The target was a DUF4352 domain-containing protein from Moraxellaceae.

Target sequence: MINRFGSSPGKLHDARLYGFLLDLDPKTFNLNVLLYIHLFSDFKSNKYCLEKGLVVFENASIDKFSITNDLGSGQFYIIDYVVENLGNEKFKFTFAFNDSSIDLVITAENIKLITSGLVEEKEEQFLPTDWLNLLN

Starting minibinder sequence: HRRRRHRRVRLWIALFPVASTADYIGFRVRYRLGSGASGEFVVRVPRSESDDFAAVIRRVLDEIERLEQ

Predicted starting complex, target first:
Amino acid sequence: MINRFGSSPGKLHDARLYGFLLDLDPKTFNLNVLLYIHLFSDFKSNKYCLEKGLVVFENASIDKFSITNDLGSGQFYIIDYVVENLGNEKFKFTFAFNDSSIDLVITAENIKLITSGLVEEKEEQFLPTDWLNLLN
Amino acid sequence: HRRRRHRRVRLWIALFPVASTADYIGFRVRYRLGSGASGEFVVRVPRSESDDFAAVIRRVLDEIERLEQ
Repeated sequence: MINRFGSSPGKLHDARLYGFLLDLDPKTFNLNVLLYIHLFSDFKSNKYCLEKGLVVFENASIDKFSITNDLGSGQFYIIDYVVENLGNEKFKFTFAFNDSSIDLVITAENIKLITSGLVEEKEEQFLPTDWLNLLN
Repeated sequence: HRRRRHRRVRLWIALFPVASTADYIGFRVRYRLGSGASGEFVVRVPRSESDDFAAVIRRVLDEIERLEQ
């Protein structure tokens, strides 16, 4: 597994989910599923330490996808996830969110976390979504 | 001289769940094709289908195809 920022995707607790990026190779039909997130790493000096990130699921399929209406900023954040080894280099990731009506189950060959490397200090725990940078 | 990488047509689709009616969930979509073409639109998906990822993506892909023709 190659990850520009490391190989430890398990630090997703309290990460805010803002959207999805799908990277499809139409020739091989390989799908990568990316979750656009803001990581929460620390609270100090009365500010939240936040960092943009992508959770990358390589050669993935989405087994379950249930999502509620986003009526307010920061409604979706990850509590935990469970990994089940399915054999044949496949793993099943079952996510738990702060909203029980949100359900996300992904089968993939690998998971990795790519972070911006820039930690920002904010008075709120979340940032507005900026999807233009994900398309570049 | 020889390139192992084919000219890939990569499709990048960013989905943003947004507020909608009781009958629909809206997704703001931003996309980029391997050609460099890109765009943005909102697709409304009936709540009866919003839990079906394949149905959501099919609606998104159909709209991208329509916009790029």

All structures and effects on binding described here were computed, not measured.

## Pro17→Ile

Pro17→Ile, in the binder's first strand, was predicted to be a large improvement on the starting design. Proline had rested against target Ile67. Isoleucine made a backbone hydrogen bond with target Tyr18 and met Phe65, Gly74 and Phe76. The pose also shifted, and binder Arg10 engaged target Asp23 and Asp25. Proline lacks a backbone NH, so replacing it probably let the strand pairing extend. This variant became the current lead.

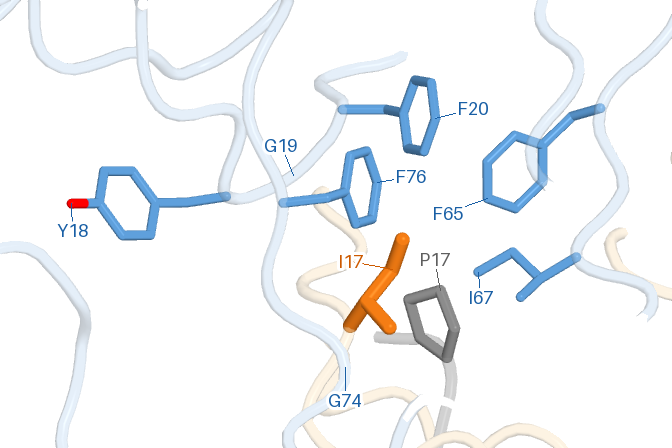
Pro17→Ile near target Tyr18, Phe65, Ile67 and Phe76, with the old side chain gray, the new one orange and target residues blue. Here and below, any dashes link polar atoms that lie close in one sampled model; the description keeps to bonds found in a majority of the models.

## Ser20→Ala

The predicted effect of Ser20→Ala, judged against the current lead, was an improvement. Further along the same strand, alanine gave up serine's hydrogen bond to the backbone of target Asn69, kept the backbone bonds to Leu71 and Gly72, and nestled against Ile67. A methyl group may have suited these nonpolar neighbours better than a hydroxyl. The mutation was kept.

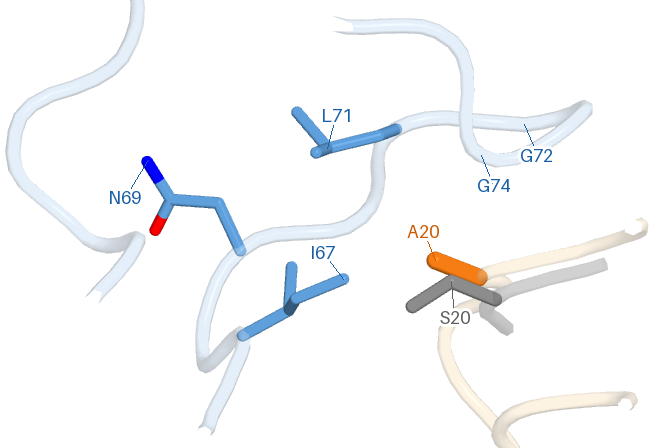
Ser20→Ala beside target Ile67, Asn69, Leu71 and Gly72.

## Leu11→Met, Phe27→Tyr and Asp51→Asn

The modelled affinity of the variant with Leu11→Met, Phe27→Tyr and Asp51→Asn came out ahead of the current lead. Each position kept its target partner: Met11 in the first strand had Leu24, Tyr27 in the second had Phe65, and Asn51 in a loop had Ser66. Binder Trp12 lost its hold on target Asp23. These contacts did not explain the gain or single out a mutation, and all three were carried forward.

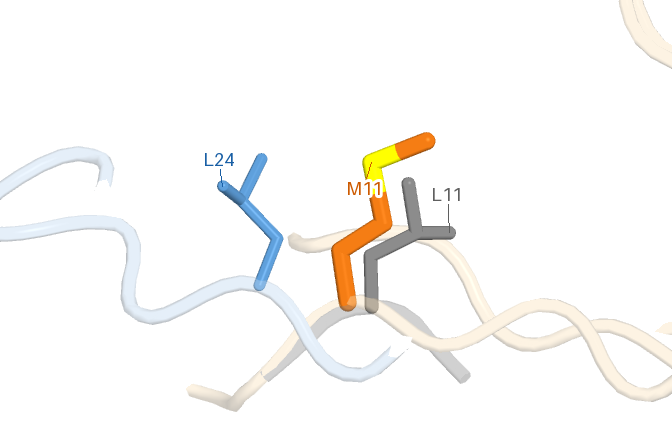
Leu11→Met next to target Leu24.

## Phe53→Lys

Phe53→Lys, in the binder's helix, was predicted to hurt binding. Phenylalanine had covered target Phe20, Ile62 and Phe65, whereas lysine reached only Ile62 and Asp63. Binder Ala20, Tyr27 and Ile57 also lost nonpolar contacts. A flexible, charged side chain was probably poor cover for this hydrophobic patch, and Phe53 stayed.

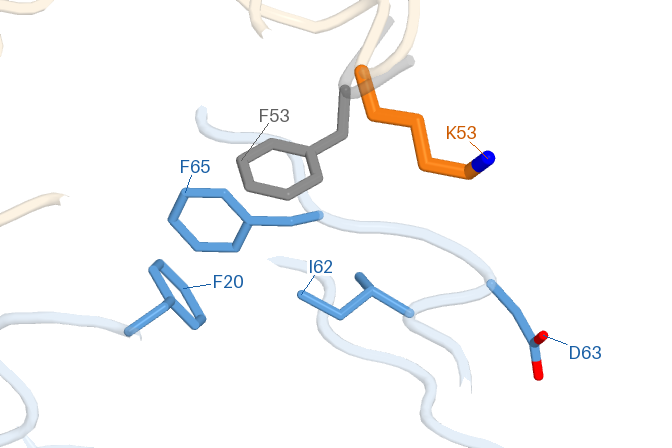
Phe53→Lys with target Phe20, Ile62, Asp63 and Phe65.

## Leu15→Ile

In the prediction, the Leu15→Ile variant looked like neither a better nor a worse binder than the current lead. Both residues paired with target Phe20 through the backbone, an interaction that either isomer could presumably support. Leu15 was retained.

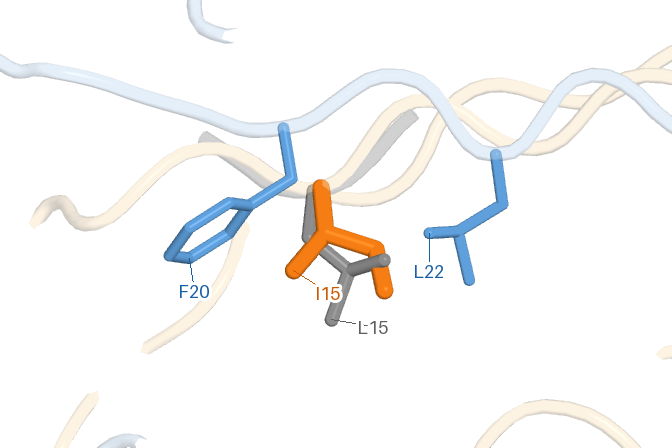
Leu15→Ile alongside target Phe20 and Leu22.

## Ala20→Glu

Ala20→Glu sharply lowered the binder's predicted affinity. Alanine's contacts with target Ile67 and Leu71 disappeared, as did its backbone bonds to Leu71 and Gly72, and glutamate lay against Phe76 instead. A negative charge may have been unwelcome among these nonpolar residues and near target Asp70. The mutation was dropped.

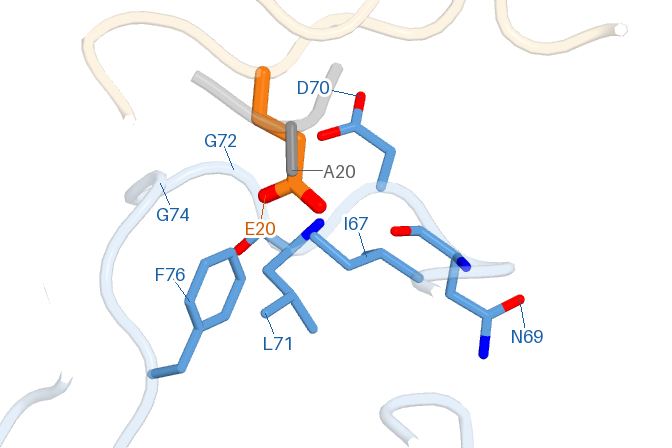
Ala20→Glu among target Ile67, Asp70, Leu71, Gly72 and Phe76.

## Ala19→Thr and Ala20→Gly

Together, Ala19→Thr and Ala20→Gly amounted to a large predicted setback. Position 19 lost its contact with target Leu135, while Gly20 only grazed Asp70 and Leu71 and no longer made alanine's backbone bonds. Glycine's flexibility and missing methyl may have loosened this end of the strand, though threonine could have shared the blame. Neither was kept.

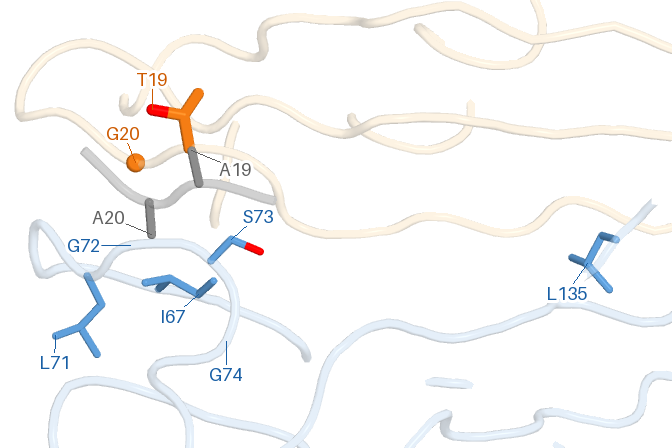
Ala20→Gly and Ala19→Thr with target Ile67, Leu71, Gly72 and Leu135.

## Phe16→Val, Phe53→Tyr and Ile57→Leu

The computed effect of Phe16→Val, Phe53→Tyr and Ile57→Leu on binding was a large reduction. In the first strand, Phe16 had sat among target Tyr18, Tyr36 and Trp131, but the smaller valine reached only Leu127. In the helix, Tyr53 kept target Ile62 and gained Leu22 but left Phe20 and Phe65, and Leu57 drew back from Leu22. Losing contact with both aromatic clusters was the likely cost, although no mutation was isolated. The current lead stood.

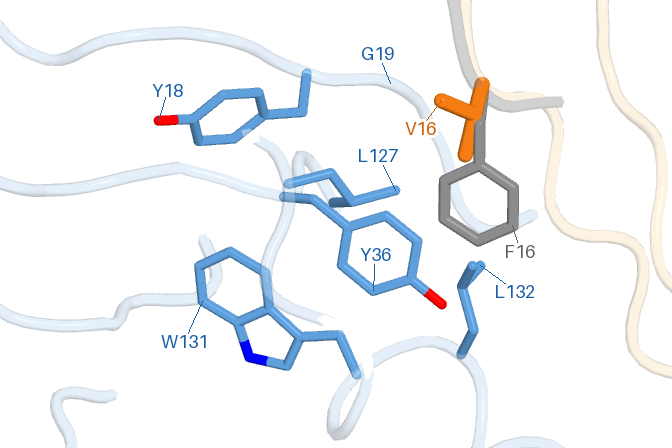
Phe16→Val facing target Tyr18, Tyr36, Leu127 and Trp131.

## Trp12→Leu and Phe53→Trp

With Trp12→Leu and Phe53→Trp, predicted affinity came out ahead of the current lead. First-strand position 12 traded target Leu21 for Asp23 and Leu135, and Trp53 held the same Phe20, Ile62 and Phe65 patch as before. Binder Phe16 also reached target Leu127 and binder Arg30 bonded to the backbone of Leu132, while binder Ile57 left Leu22. The broader ring may have covered its patch more fully, or leucine may have let the target's terminal segment settle closer. Both mutations entered the current lead.

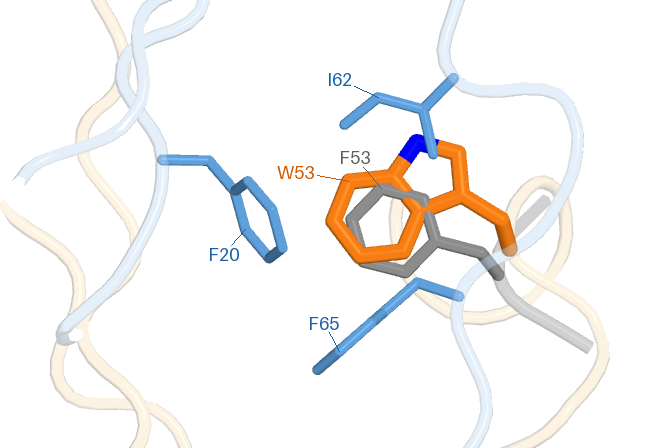
Phe53→Trp against target Phe20, Ile62 and Phe65.

## Phe16→Met

The Phe16→Met change was predicted to be neutral for binding. Methionine kept target Tyr18, Tyr36, Trp131 and Leu132, missing only Leu127. A long, pliable hydrophobic side chain apparently could stand in for the ring. Phe16 remained.

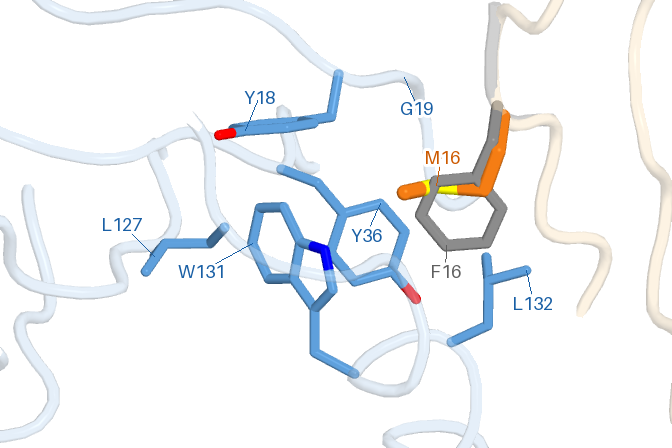
Phe16→Met among target Tyr18, Tyr36, Leu127, Trp131 and Leu132.

## Val18→Ile

As modelled, the Val18→Ile variant looked on a par with the current lead. Either side chain at this first-strand position merely brushed target Ser73, so the extra carbon probably had little to engage. It was not adopted.

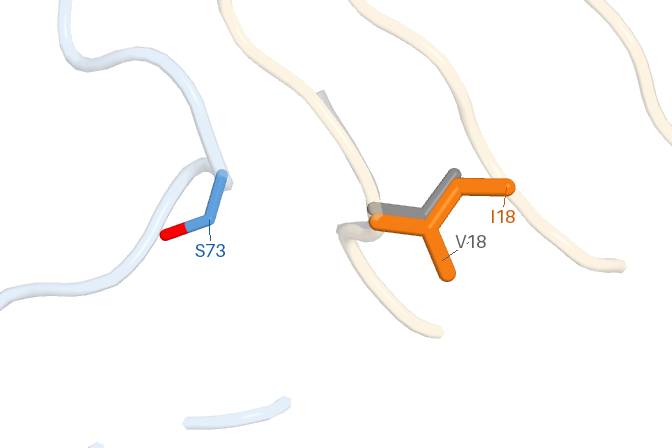
Val18→Ile near target Ser73.

## Ile13→Asp, Ala19→Val and Trp53→Val

Combining Ile13→Asp, Ala19→Val and Trp53→Val lowered predicted affinity greatly. The variant could not be placed reliably on the target, so its contacts were unknown. Ile13 had paired with the backbone of target Leu22, Ala19 had skimmed Gly72 to Gly74, and Trp53 had covered the Phe20 patch. Aspartate favors strands poorly and valine is far smaller than tryptophan, so either could have contributed. All three were discarded.

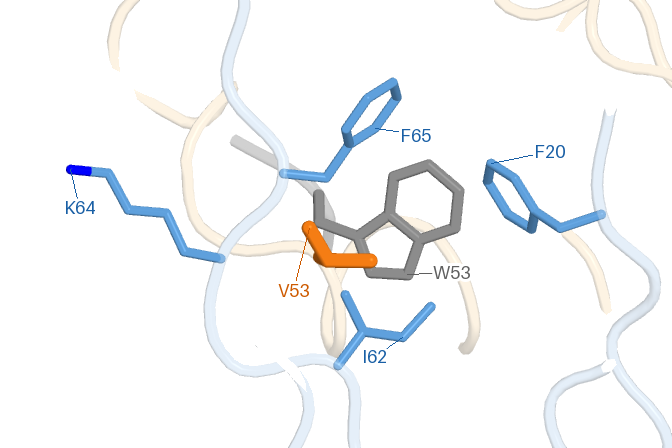
Trp53→Val with target Phe20, Ile62, Lys64 and Phe65.

## Phe16→Leu and Arg32→Pro

The prediction for Phe16→Leu with Arg32→Pro was a large setback. Leucine kept target Tyr36 and gained Leu135, but lost Tyr18, Leu127, Trp131 and Leu132. Pro32 gave up arginine's faint contact with target Leu135, and binder Arg30 lost its bond to Leu132. Leucine may have lacked the reach of phenylalanine or methionine, or proline may have distorted the binder's second strand. The pair was set aside.

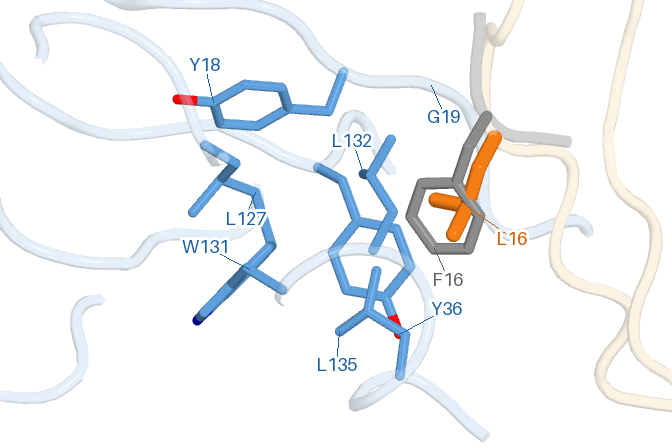
Phe16→Leu with target Tyr18, Tyr36, Trp131, Leu132 and Leu135.

## Ile13→Val

Judged against the current lead, the expected effect of Ile13→Val on binding was neutral. The backbone bond to target Leu22 persisted, and binder Arg32 gained one to the backbone of target Leu135. Both residues are β-branched and strand-favoring, which may have been what mattered here. Ile13 stayed.

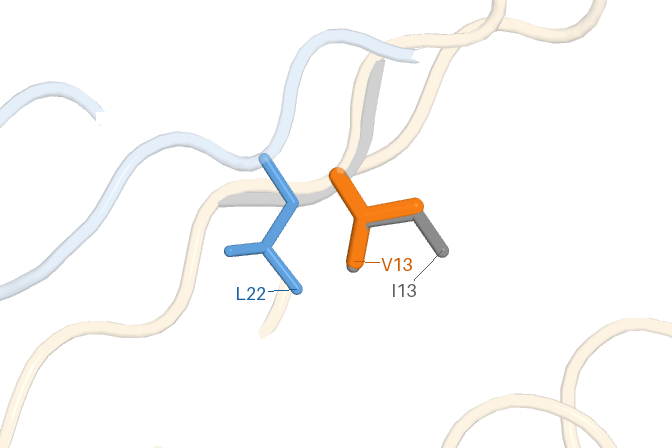
Ile13→Val opposite target Leu22.

## Arg8→Gln, Ile13→Ala and Tyr27→Arg

The computed affinity of the variant with Arg8→Gln, Ile13→Ala and Tyr27→Arg came out far behind the current lead. No dependable binding arrangement emerged. Arg8, in a loop, had held no stable contact, so likelier causes were a weakened strand opposite target Leu22 or a charge replacing the ring beside target Phe65. These could not be separated, and none of the mutations was kept.

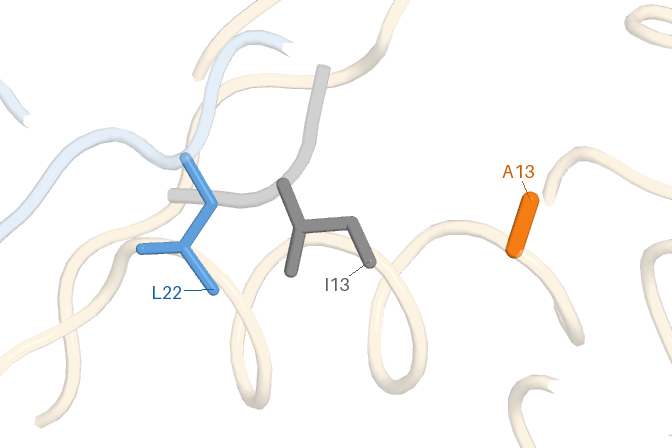
Ile13→Ala near target Leu22, with the variant superimposed on the earlier design's pose.

## Leu12→Lys, Ala20→Arg and Arg30→Leu

Leu12→Lys, Ala20→Arg and Arg30→Leu were jointly predicted to be neutral for binding. Lys12 kept leucine's target partners, Asp23 and Leu135. Arg20 lost the backbone bonds to target Leu71 and Gly72, but stayed against Ile67 and added a salt bridge to Asp99 and a hydrogen bond to Ser101. In the second strand, Leu30 kept target Leu135 but lost arginine's bonds to Leu132 and Asn136. Gains and losses may have cancelled, and the contrast with glutamate suggested that charge mattered more than size at binder position 20. The current lead was unchanged.

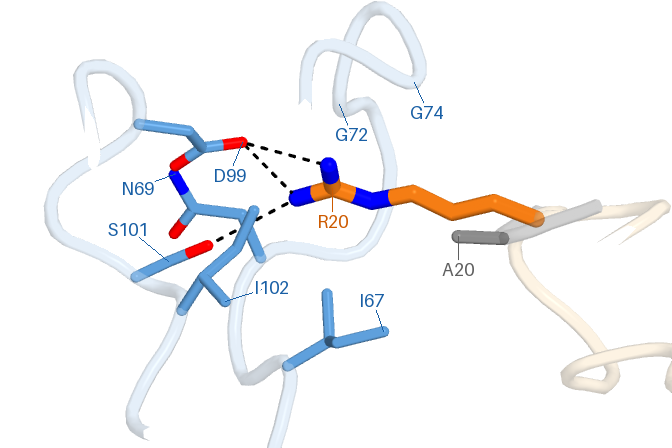
Ala20→Arg with target Ile67, Gly72, Asp99 and Ser101.

## Arg7→Thr

The Arg7→Thr variant was predicted to bind about as well as the current lead. Arginine in this loop had only glanced off target Lys27, and threonine found no lasting partner, so there was probably little to lose. Arg7 was retained.

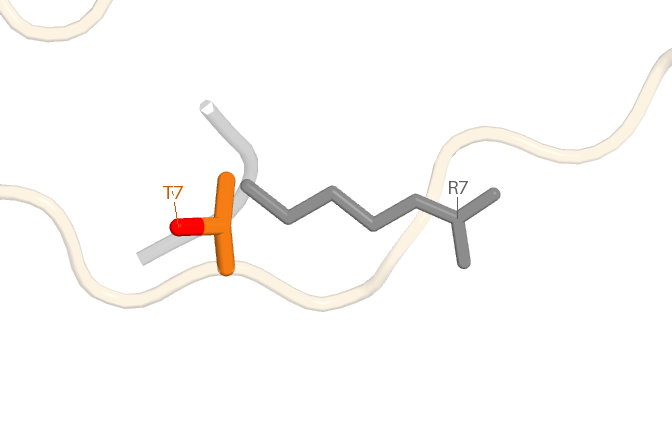
Arg7→Thr, with no target residue close enough to be drawn.

## The resulting design

The best design carried Leu11→Met, Trp12→Leu, Pro17→Ile, Ser20→Ala, Phe27→Tyr, Asp51→Asn and Phe53→Trp. It was predicted to bind far better than the starting design, with a confidently modelled interface.

Final sequence: HRRRRHRRVRMLIALFIVAATADYIGYRVRYRLGSGASGEFVVRVPRSESNDWAAVIRRVLDEIERLEQ

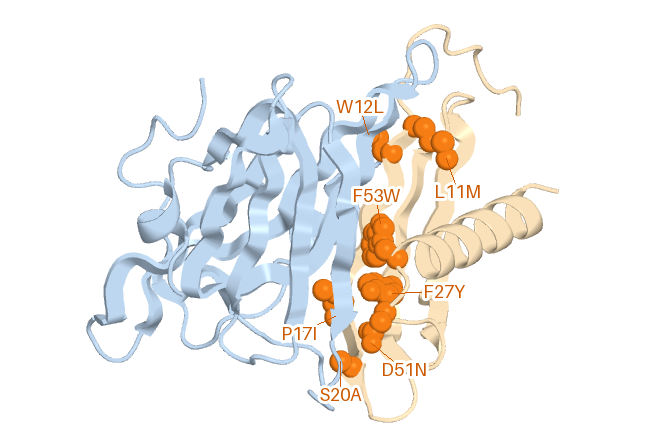
The whole final complex, with the target pale blue, the binder pale orange and side chains that differ from the start as orange spheres.

## What the target wants

The predictions favored a binder strand paired through positions 11, 13, 15 and 17 with target Leu24, Leu22, Phe20 and Tyr18. Hydrophobic side chains suited these positions, with isoleucine or valine at 13 and isoleucine much preferred to proline at 17.

Binder position 16 did best with phenylalanine or methionine against target Tyr18, Tyr36 and Trp131. Position 53 favored tryptophan or phenylalanine over target Phe20, Ile62 and Phe65, with binder Tyr27 also meeting Phe65. Alanine suited position 20 beside target Ile67 and Leu71, and arginine was tolerated there in one combination. At the edges, binder Arg10 formed salt bridges with target Asp23 and Asp25, though it was never varied. Binder positions 7 and 18 were indifferent to the swaps tried.

The predictions argued against glutamate at binder position 20 and lysine at 53. On weaker evidence, drawn only from combined mutations, they also disfavored aspartate or alanine at 13, valine or leucine at 16, glycine at 20, arginine at 27, proline at 32, and valine or tyrosine at 53.